Target, thioredoxin from Kickxellomycotina: MRFSQRRLYSSKGGQVLEATEANFEKDVLESPVPTVVDFYADWCGPCKMLGPIIEKAVKKDARVNLAKVNVDENLTLASDYKITSLPTVVGFRNGEPVAAFVGMRPPAAVEEFIQSIATDTEK

Starting nanobody (the binder), numbered sequentially along its chain: QVQLVESGGGSVQAGGSLRLSCVASGDTSGILFLGWFRQAPGKEREGVAALLLIGSKTYYADSVKGRFTVSLDNAKNTVYLQMNSLKPEDTALYYCAAGTYSLIGLLNPAHYDYWGQGTQVTVSA

All structures and binding changes here are computed rather than measured, and reflect how a structure prediction model judges each variant's interface.

## Step 1: L32G+Y101R

Binder L32, in CDR1, packs against target A100, F101 and V102. Binder Y101, in CDR3, lies against target F101, R105, A109 and F113 and hydrogen-bonds to the A109 backbone. Predicted binding is reduced, and the model finds no reliable pose. Glycine removes a hydrophobic side chain, and arginine brings positive charge near target R105, so either could be responsible.

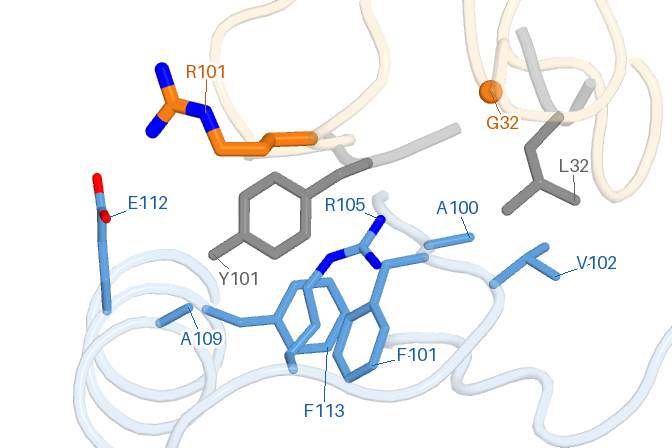
L32G+Y101R near target A100, F101, V102 and R105, with old side chains gray, new ones orange and target residues blue. The close-ups each come from a single predicted structure, whose polar contacts are dashed; the text counts only contacts that most of the models share.

## Step 2: I54S+K57M

In CDR2, binder I54 rests on target Y81 and V90, while binder K57 forms a salt bridge with target E96 and touches P97. The variant is far less likely to bind, by the model, and its placement is uncertain. Serine probably cannot cover the hydrophobic patch, and methionine cannot pair with a carboxylate.

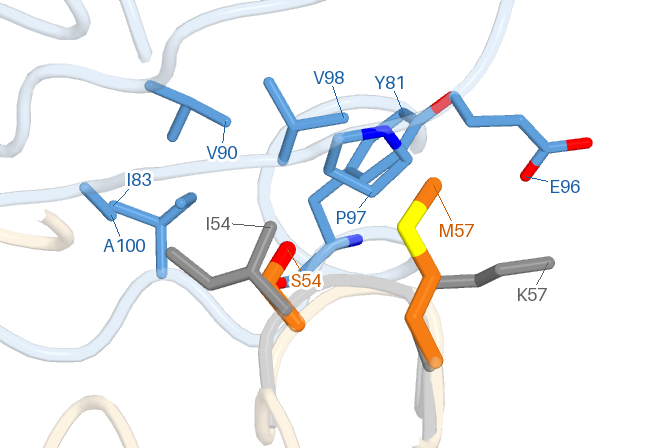
I54S+K57M laid onto the earlier design's pose, beside target Y81, V90, E96 and P97.

## Step 3: Y101K+N108R

Binder Y101 sits against target F101, R105, A109 and F113, and binder N108, also in CDR3, only grazes target K123. Predicted binding is sharply reduced, with no dependable pose. Both mutations put positive charge near basic target residues, and the loss of the aromatic ring may add to the cost.

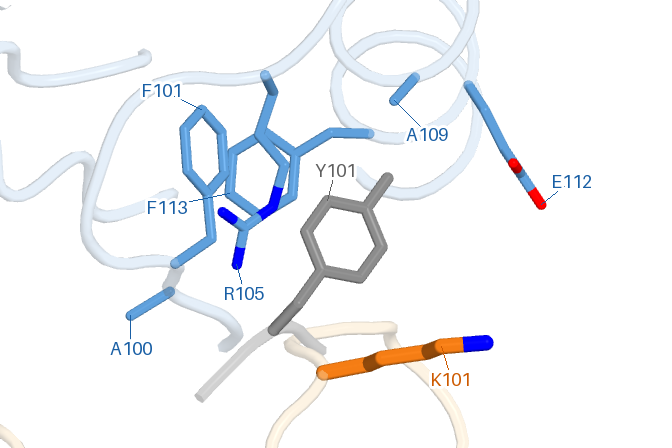
Y101K beside target F101, R105, A109 and F113.

## Step 4: S29A+L52Q

Binder S29, in CDR1, has a backbone hydrogen bond to target S85. Binder L52, in CDR2, packs against target P97 and V98. The model rates this variant less likely to bind and cannot place it with confidence. Alanine could keep a backbone bond, so the likelier cause is a polar glutamine on a nonpolar stretch of strand.

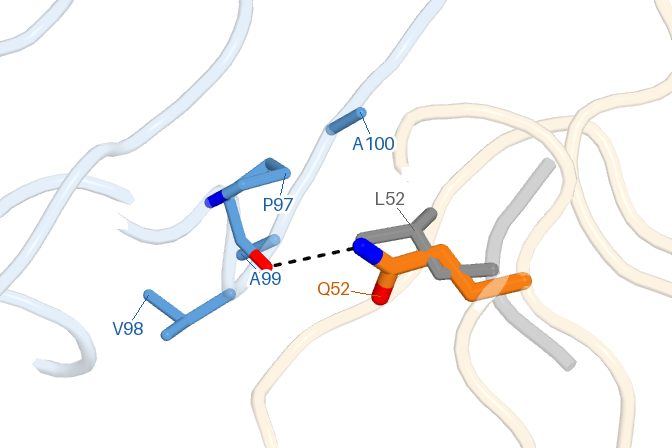
L52Q beside target P97, V98, A99 and A100.

## Step 5: I104L

Binder I104, in CDR3, leans on target V98. Predicted binding is essentially unchanged, and the starting design remains the current lead. Leucine keeps V98 and reaches target S116, while binder Y101 loses its packing on target A109. A hydrophobic side chain of the same size seems to serve about equally well.

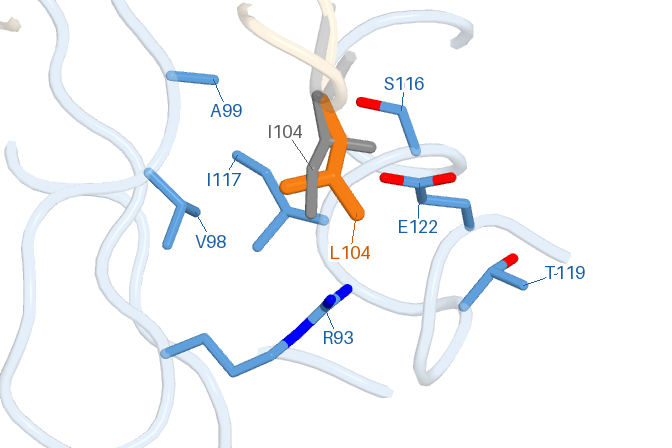
I104L among target V98, A99, S116 and I117.

## Step 6: S29P+Y59M

Binder S29 bonds through its backbone to target S85, and binder Y59, in CDR2, hydrogen-bonds to the backbone of target P97. The pair leaves predicted binding about unchanged and is not kept. Proline just brushes S85, methionine finds no lasting contact, and binder Y101 again slips off target A109. Neither original hydrogen bond appears essential.

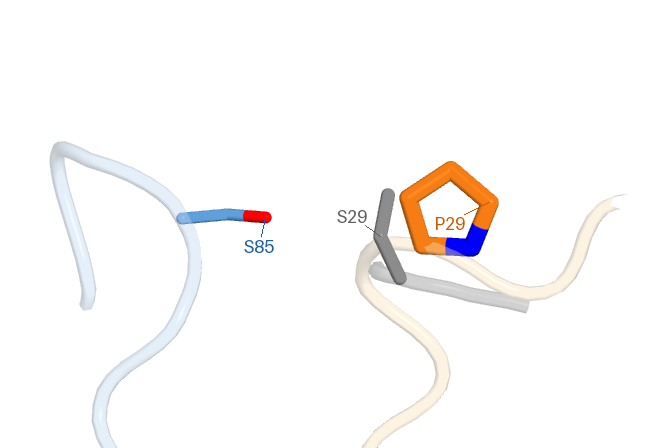
S29P next to target S85.

## Step 7: Y101F+S102A

Binder Y101 packs around target F101 and bonds to the A109 backbone. Its CDR3 neighbor S102 pairs backbone to backbone with target A100. Predicted binding is again about unchanged, so the current lead stands. Phenylalanine keeps the ring's packing without the hydrogen bond. Alanine keeps the backbone pairing and touches target A99, and binder I104 gains target I117. The ring and the main chain seem to matter more than either hydroxyl.

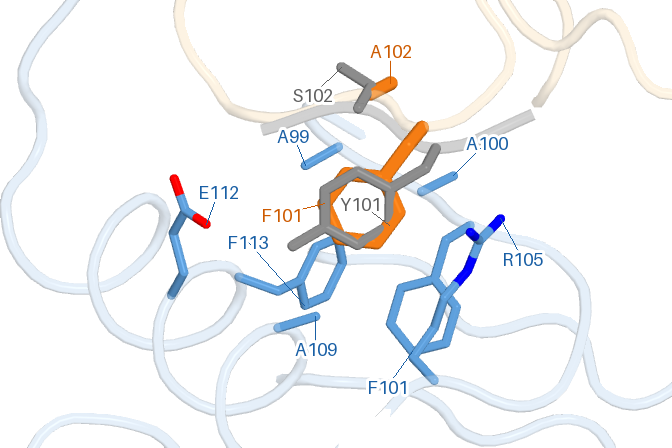
Y101F+S102A beside target A99, A100, F101, R105, A109 and F113.

## Step 8: L52F

Binder L52 covers target P97 and V98. Predicted binding is improved, and this variant becomes the current lead. Phenylalanine extends the contact along the strand to target A99 and A100. Binder F33 now meets A100 and binder I104 meets target I117, although binder S29 loses its bond to target S85. The small alanines probably leave room for a broad ring to bury more nonpolar surface.

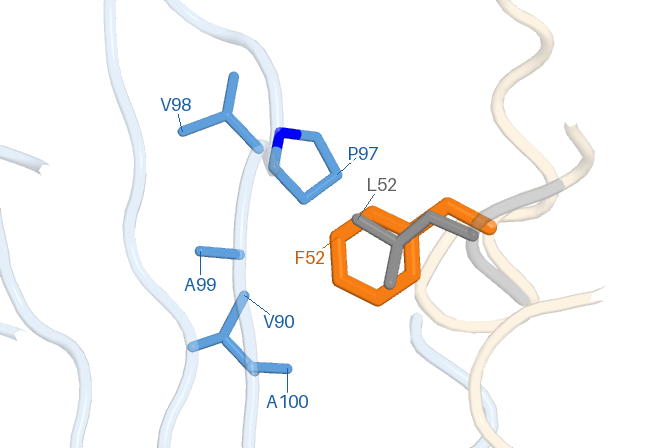
L52F over target P97, V98, A99 and A100.

## Step 9: K57Q+S102D

In the current lead, binder K57 touches target P97, and binder S102 pairs with the backbone of target A100. By the model, the variant is much less likely to bind, and no trustworthy pose emerges. Aspartate may bury a charge where the backbones meet, while glutamine gives up the positive charge near target E96.

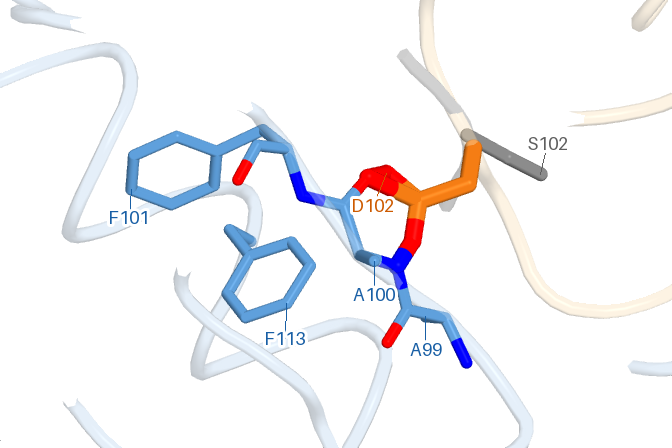
S102D beside target A99, A100, F101 and F113.

## Step 10: L32R+Y101F

Binder L32 lies on target A100, F101 and V102. Binder Y101 contacts target F101, R105 and F113 and bonds to the A109 backbone. Predicted binding is greatly reduced, and the pose is unresolved. Since Y101F was tolerated in step 7, suspicion falls on arginine, a long charged residue on a hydrophobic surface.

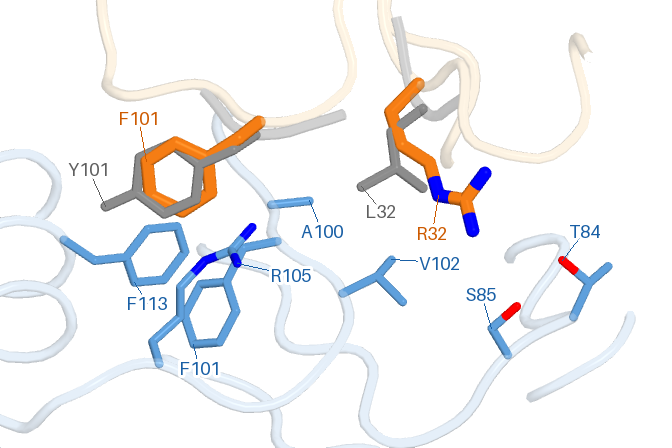
L32R+Y101F near target A100, F101, V102, R105 and F113.

## Step 11: S56D+Y101F

Binder S56, in CDR2, makes only glancing contact with target K82, and binder Y101 has the same contacts as in step 10. This variant is more likely to bind, by the model, and becomes the current lead with both mutations.

Aspartate packs against K82 and forms a salt bridge with it. Phenylalanine trades the hydrogen bond for packing on target A109. Binder T100 gains a backbone pairing with target V102, and binder I104 and N108 bond to the backbone of target K123. The new charge pair is a plausible source of the gain, though neither mutation is tested alone.

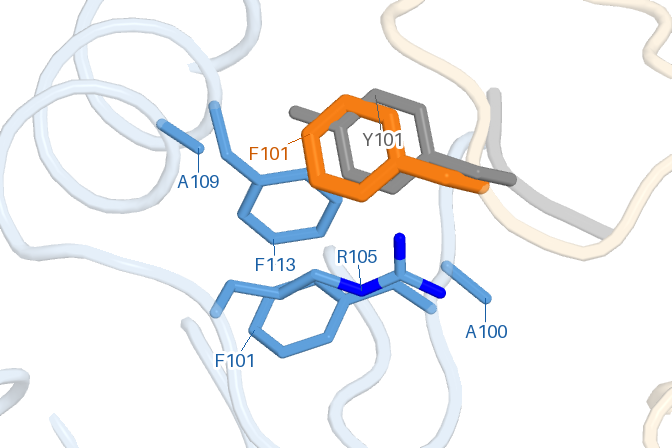
Y101F beside target F101, R105, A109 and F113.

## Step 12: G55R+G105R

Binder G55, in CDR2, is scarcely in contact with target Y81, and the same holds for binder G105, in CDR3, and target E122. Predicted binding is greatly improved, and both arginines join the current lead.

Binder R55 hydrogen-bonds to Y81 and packs on Y81 and P97 of the target. Binder R105 lies against E122 and holds it with a backbone hydrogen bond. Binder G30 also bonds to target S85, and binder L103 and I104 reach target E122 and T121, respectively. Binder F101 loses target A109 and F113, and I104 loses a bond to target S116. Long side chains in place of glycines seem to widen the interface, with the share of each unknown.

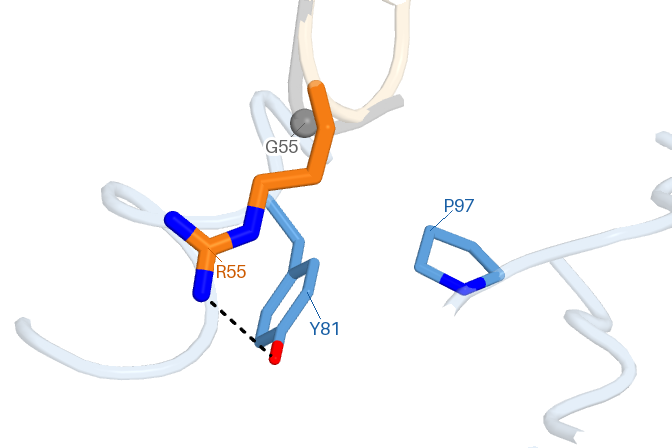
G55R beside target Y81 and P97.

## Step 13: F33Y+S102I

Binder F33, in CDR1, touches target A100, whose backbone pairs with binder S102. A large reduction in predicted binding follows, and the model settles on no clear pose. Position 102 has accepted alanine, so branched isoleucine may be too bulky for the backbone pairing. The tyrosine hydroxyl could also be buried without a partner.

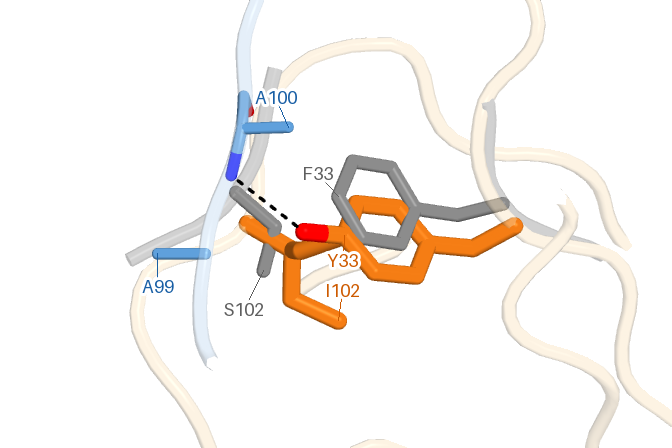
F33Y+S102I beside target A99 and A100.

## Step 14: G30S+I104V

Binder G30, in CDR1, has a backbone bond to target S85. Binder I104 packs on target V98, D120 and T121 and bonds through its backbone to E122. Predicted binding is reduced.

Serine hydrogen-bonds to S85 and touches target V102, while valine shifts to target S116 and I117. Binder S29 picks up target T84 and binder F101 regains target F113, but binder L103 and R105 both lose target E122. The shorter valine may loosen the hold on the target's C-terminal tail, though a cost from serine cannot be excluded.

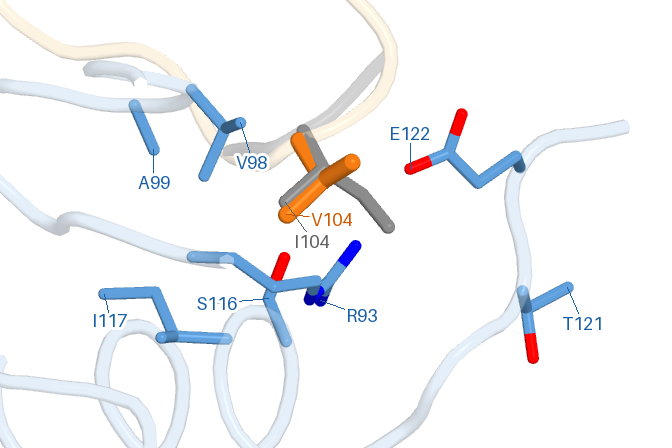
I104V among target V98, S116, I117, T121 and E122.

## Step 15: I104L+R105G

Binder I104 spans target V98 and the tail, where binder R105 packs against and bonds to target E122. The model finds the variant far less likely to bind.

Leucine still packs on V98, D120 and T121 and adds E122, though without the backbone bond. Glycine hardly reaches E122, and binder L103 and N108 lose it too. Binder G30 loses target S85, while binder F101 regains target F113. Because I104L was neutral in the starting design, removing the arginine is the likelier cause.

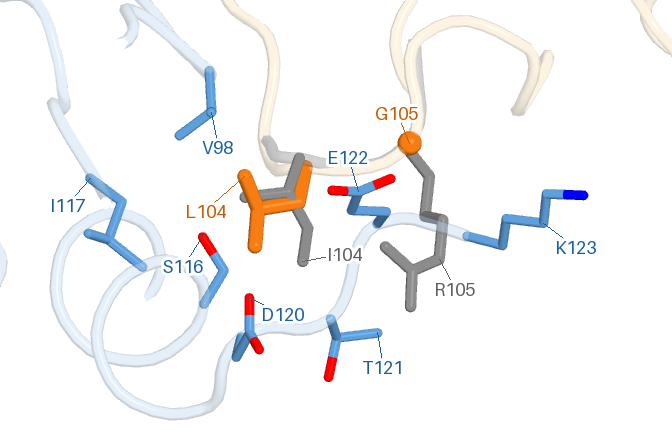
I104L+R105G near target V98, D120, T121 and E122.

## Step 16: F52W+H111N

Binder F52 covers target P97 through A100, and binder H111, in CDR3, packs against and hydrogen-bonds to target E122. Predicted binding is strongly reduced.

Tryptophan touches the same residues as phenylalanine, but asparagine holds no stable contact. Binder G30, I54 and L103 lose target S85, V90 and E122, respectively. The larger ring may displace its neighbors, the histidine may be needed at the tail, or both.

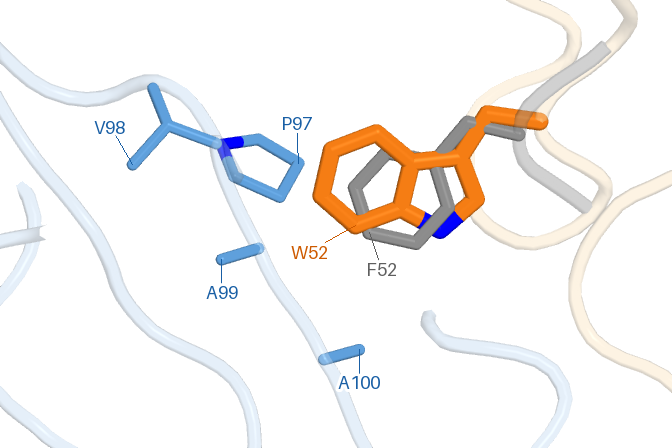
F52W over target P97, V98, A99 and A100.

## What this target wants from a binder

The best design is the one from step 12, carrying L52F+G55R+S56D+Y101F+G105R. Its modelled interface is confident, and its predicted binding is greatly improved over the start.

Final sequence: QVQLVESGGGSVQAGGSLRLSCVASGDTSGILFLGWFRQAPGKEREGVAALFLIRDKTYYADSVKGRFTVSLDNAKNTVYLQMNSLKPEDTALYYCAAGTFSLIRLLNPAHYDYWGQGTQVTVSA

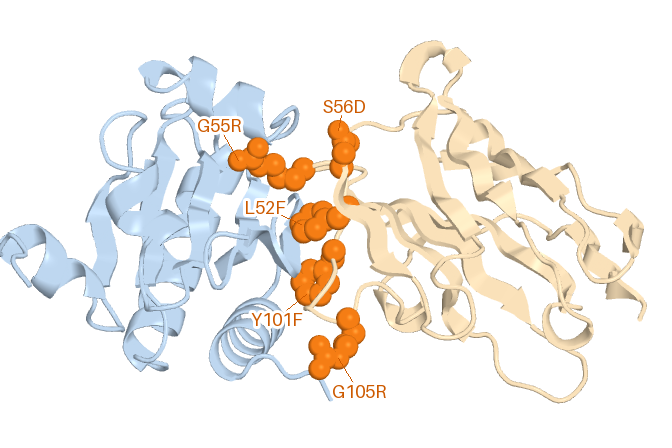
The final complex, with the target pale blue, the binder pale orange and side chains that differ from the start as orange spheres.

The predictions favor hydrophobic cover for the target strand from P97 to V102, supplied by binder L32, F33 and F52, with I54 extending onto target Y81 and V90. Phenylalanine at binder position 52 is the only gain traced to a single mutation. Binder T100 and S102 pair with the strand's backbone, and position 102 appears to need a small residue. Binder position 101 suits an aromatic ring against target F101 and R105, with the hydroxyl optional.

Around this core, the model prefers polar partners: binder D56 for target K82, K57 for target E96, and R55 for target Y81. Binder L103, I104, R105, N108 and H111 gather around target E122, and variants that loosen this hold are predicted to bind less well.

The predictions argue against glycine or arginine at binder position 32, polar residues at 52 or 54, positive charge at 101, bulk or charge at 102, and shorter side chains at 104, 105 or 111. They also give no support for tryptophan at 52 or an uncharged residue at 57. Each of these cautions comes from paired mutations, so blame on any one position remains an inference.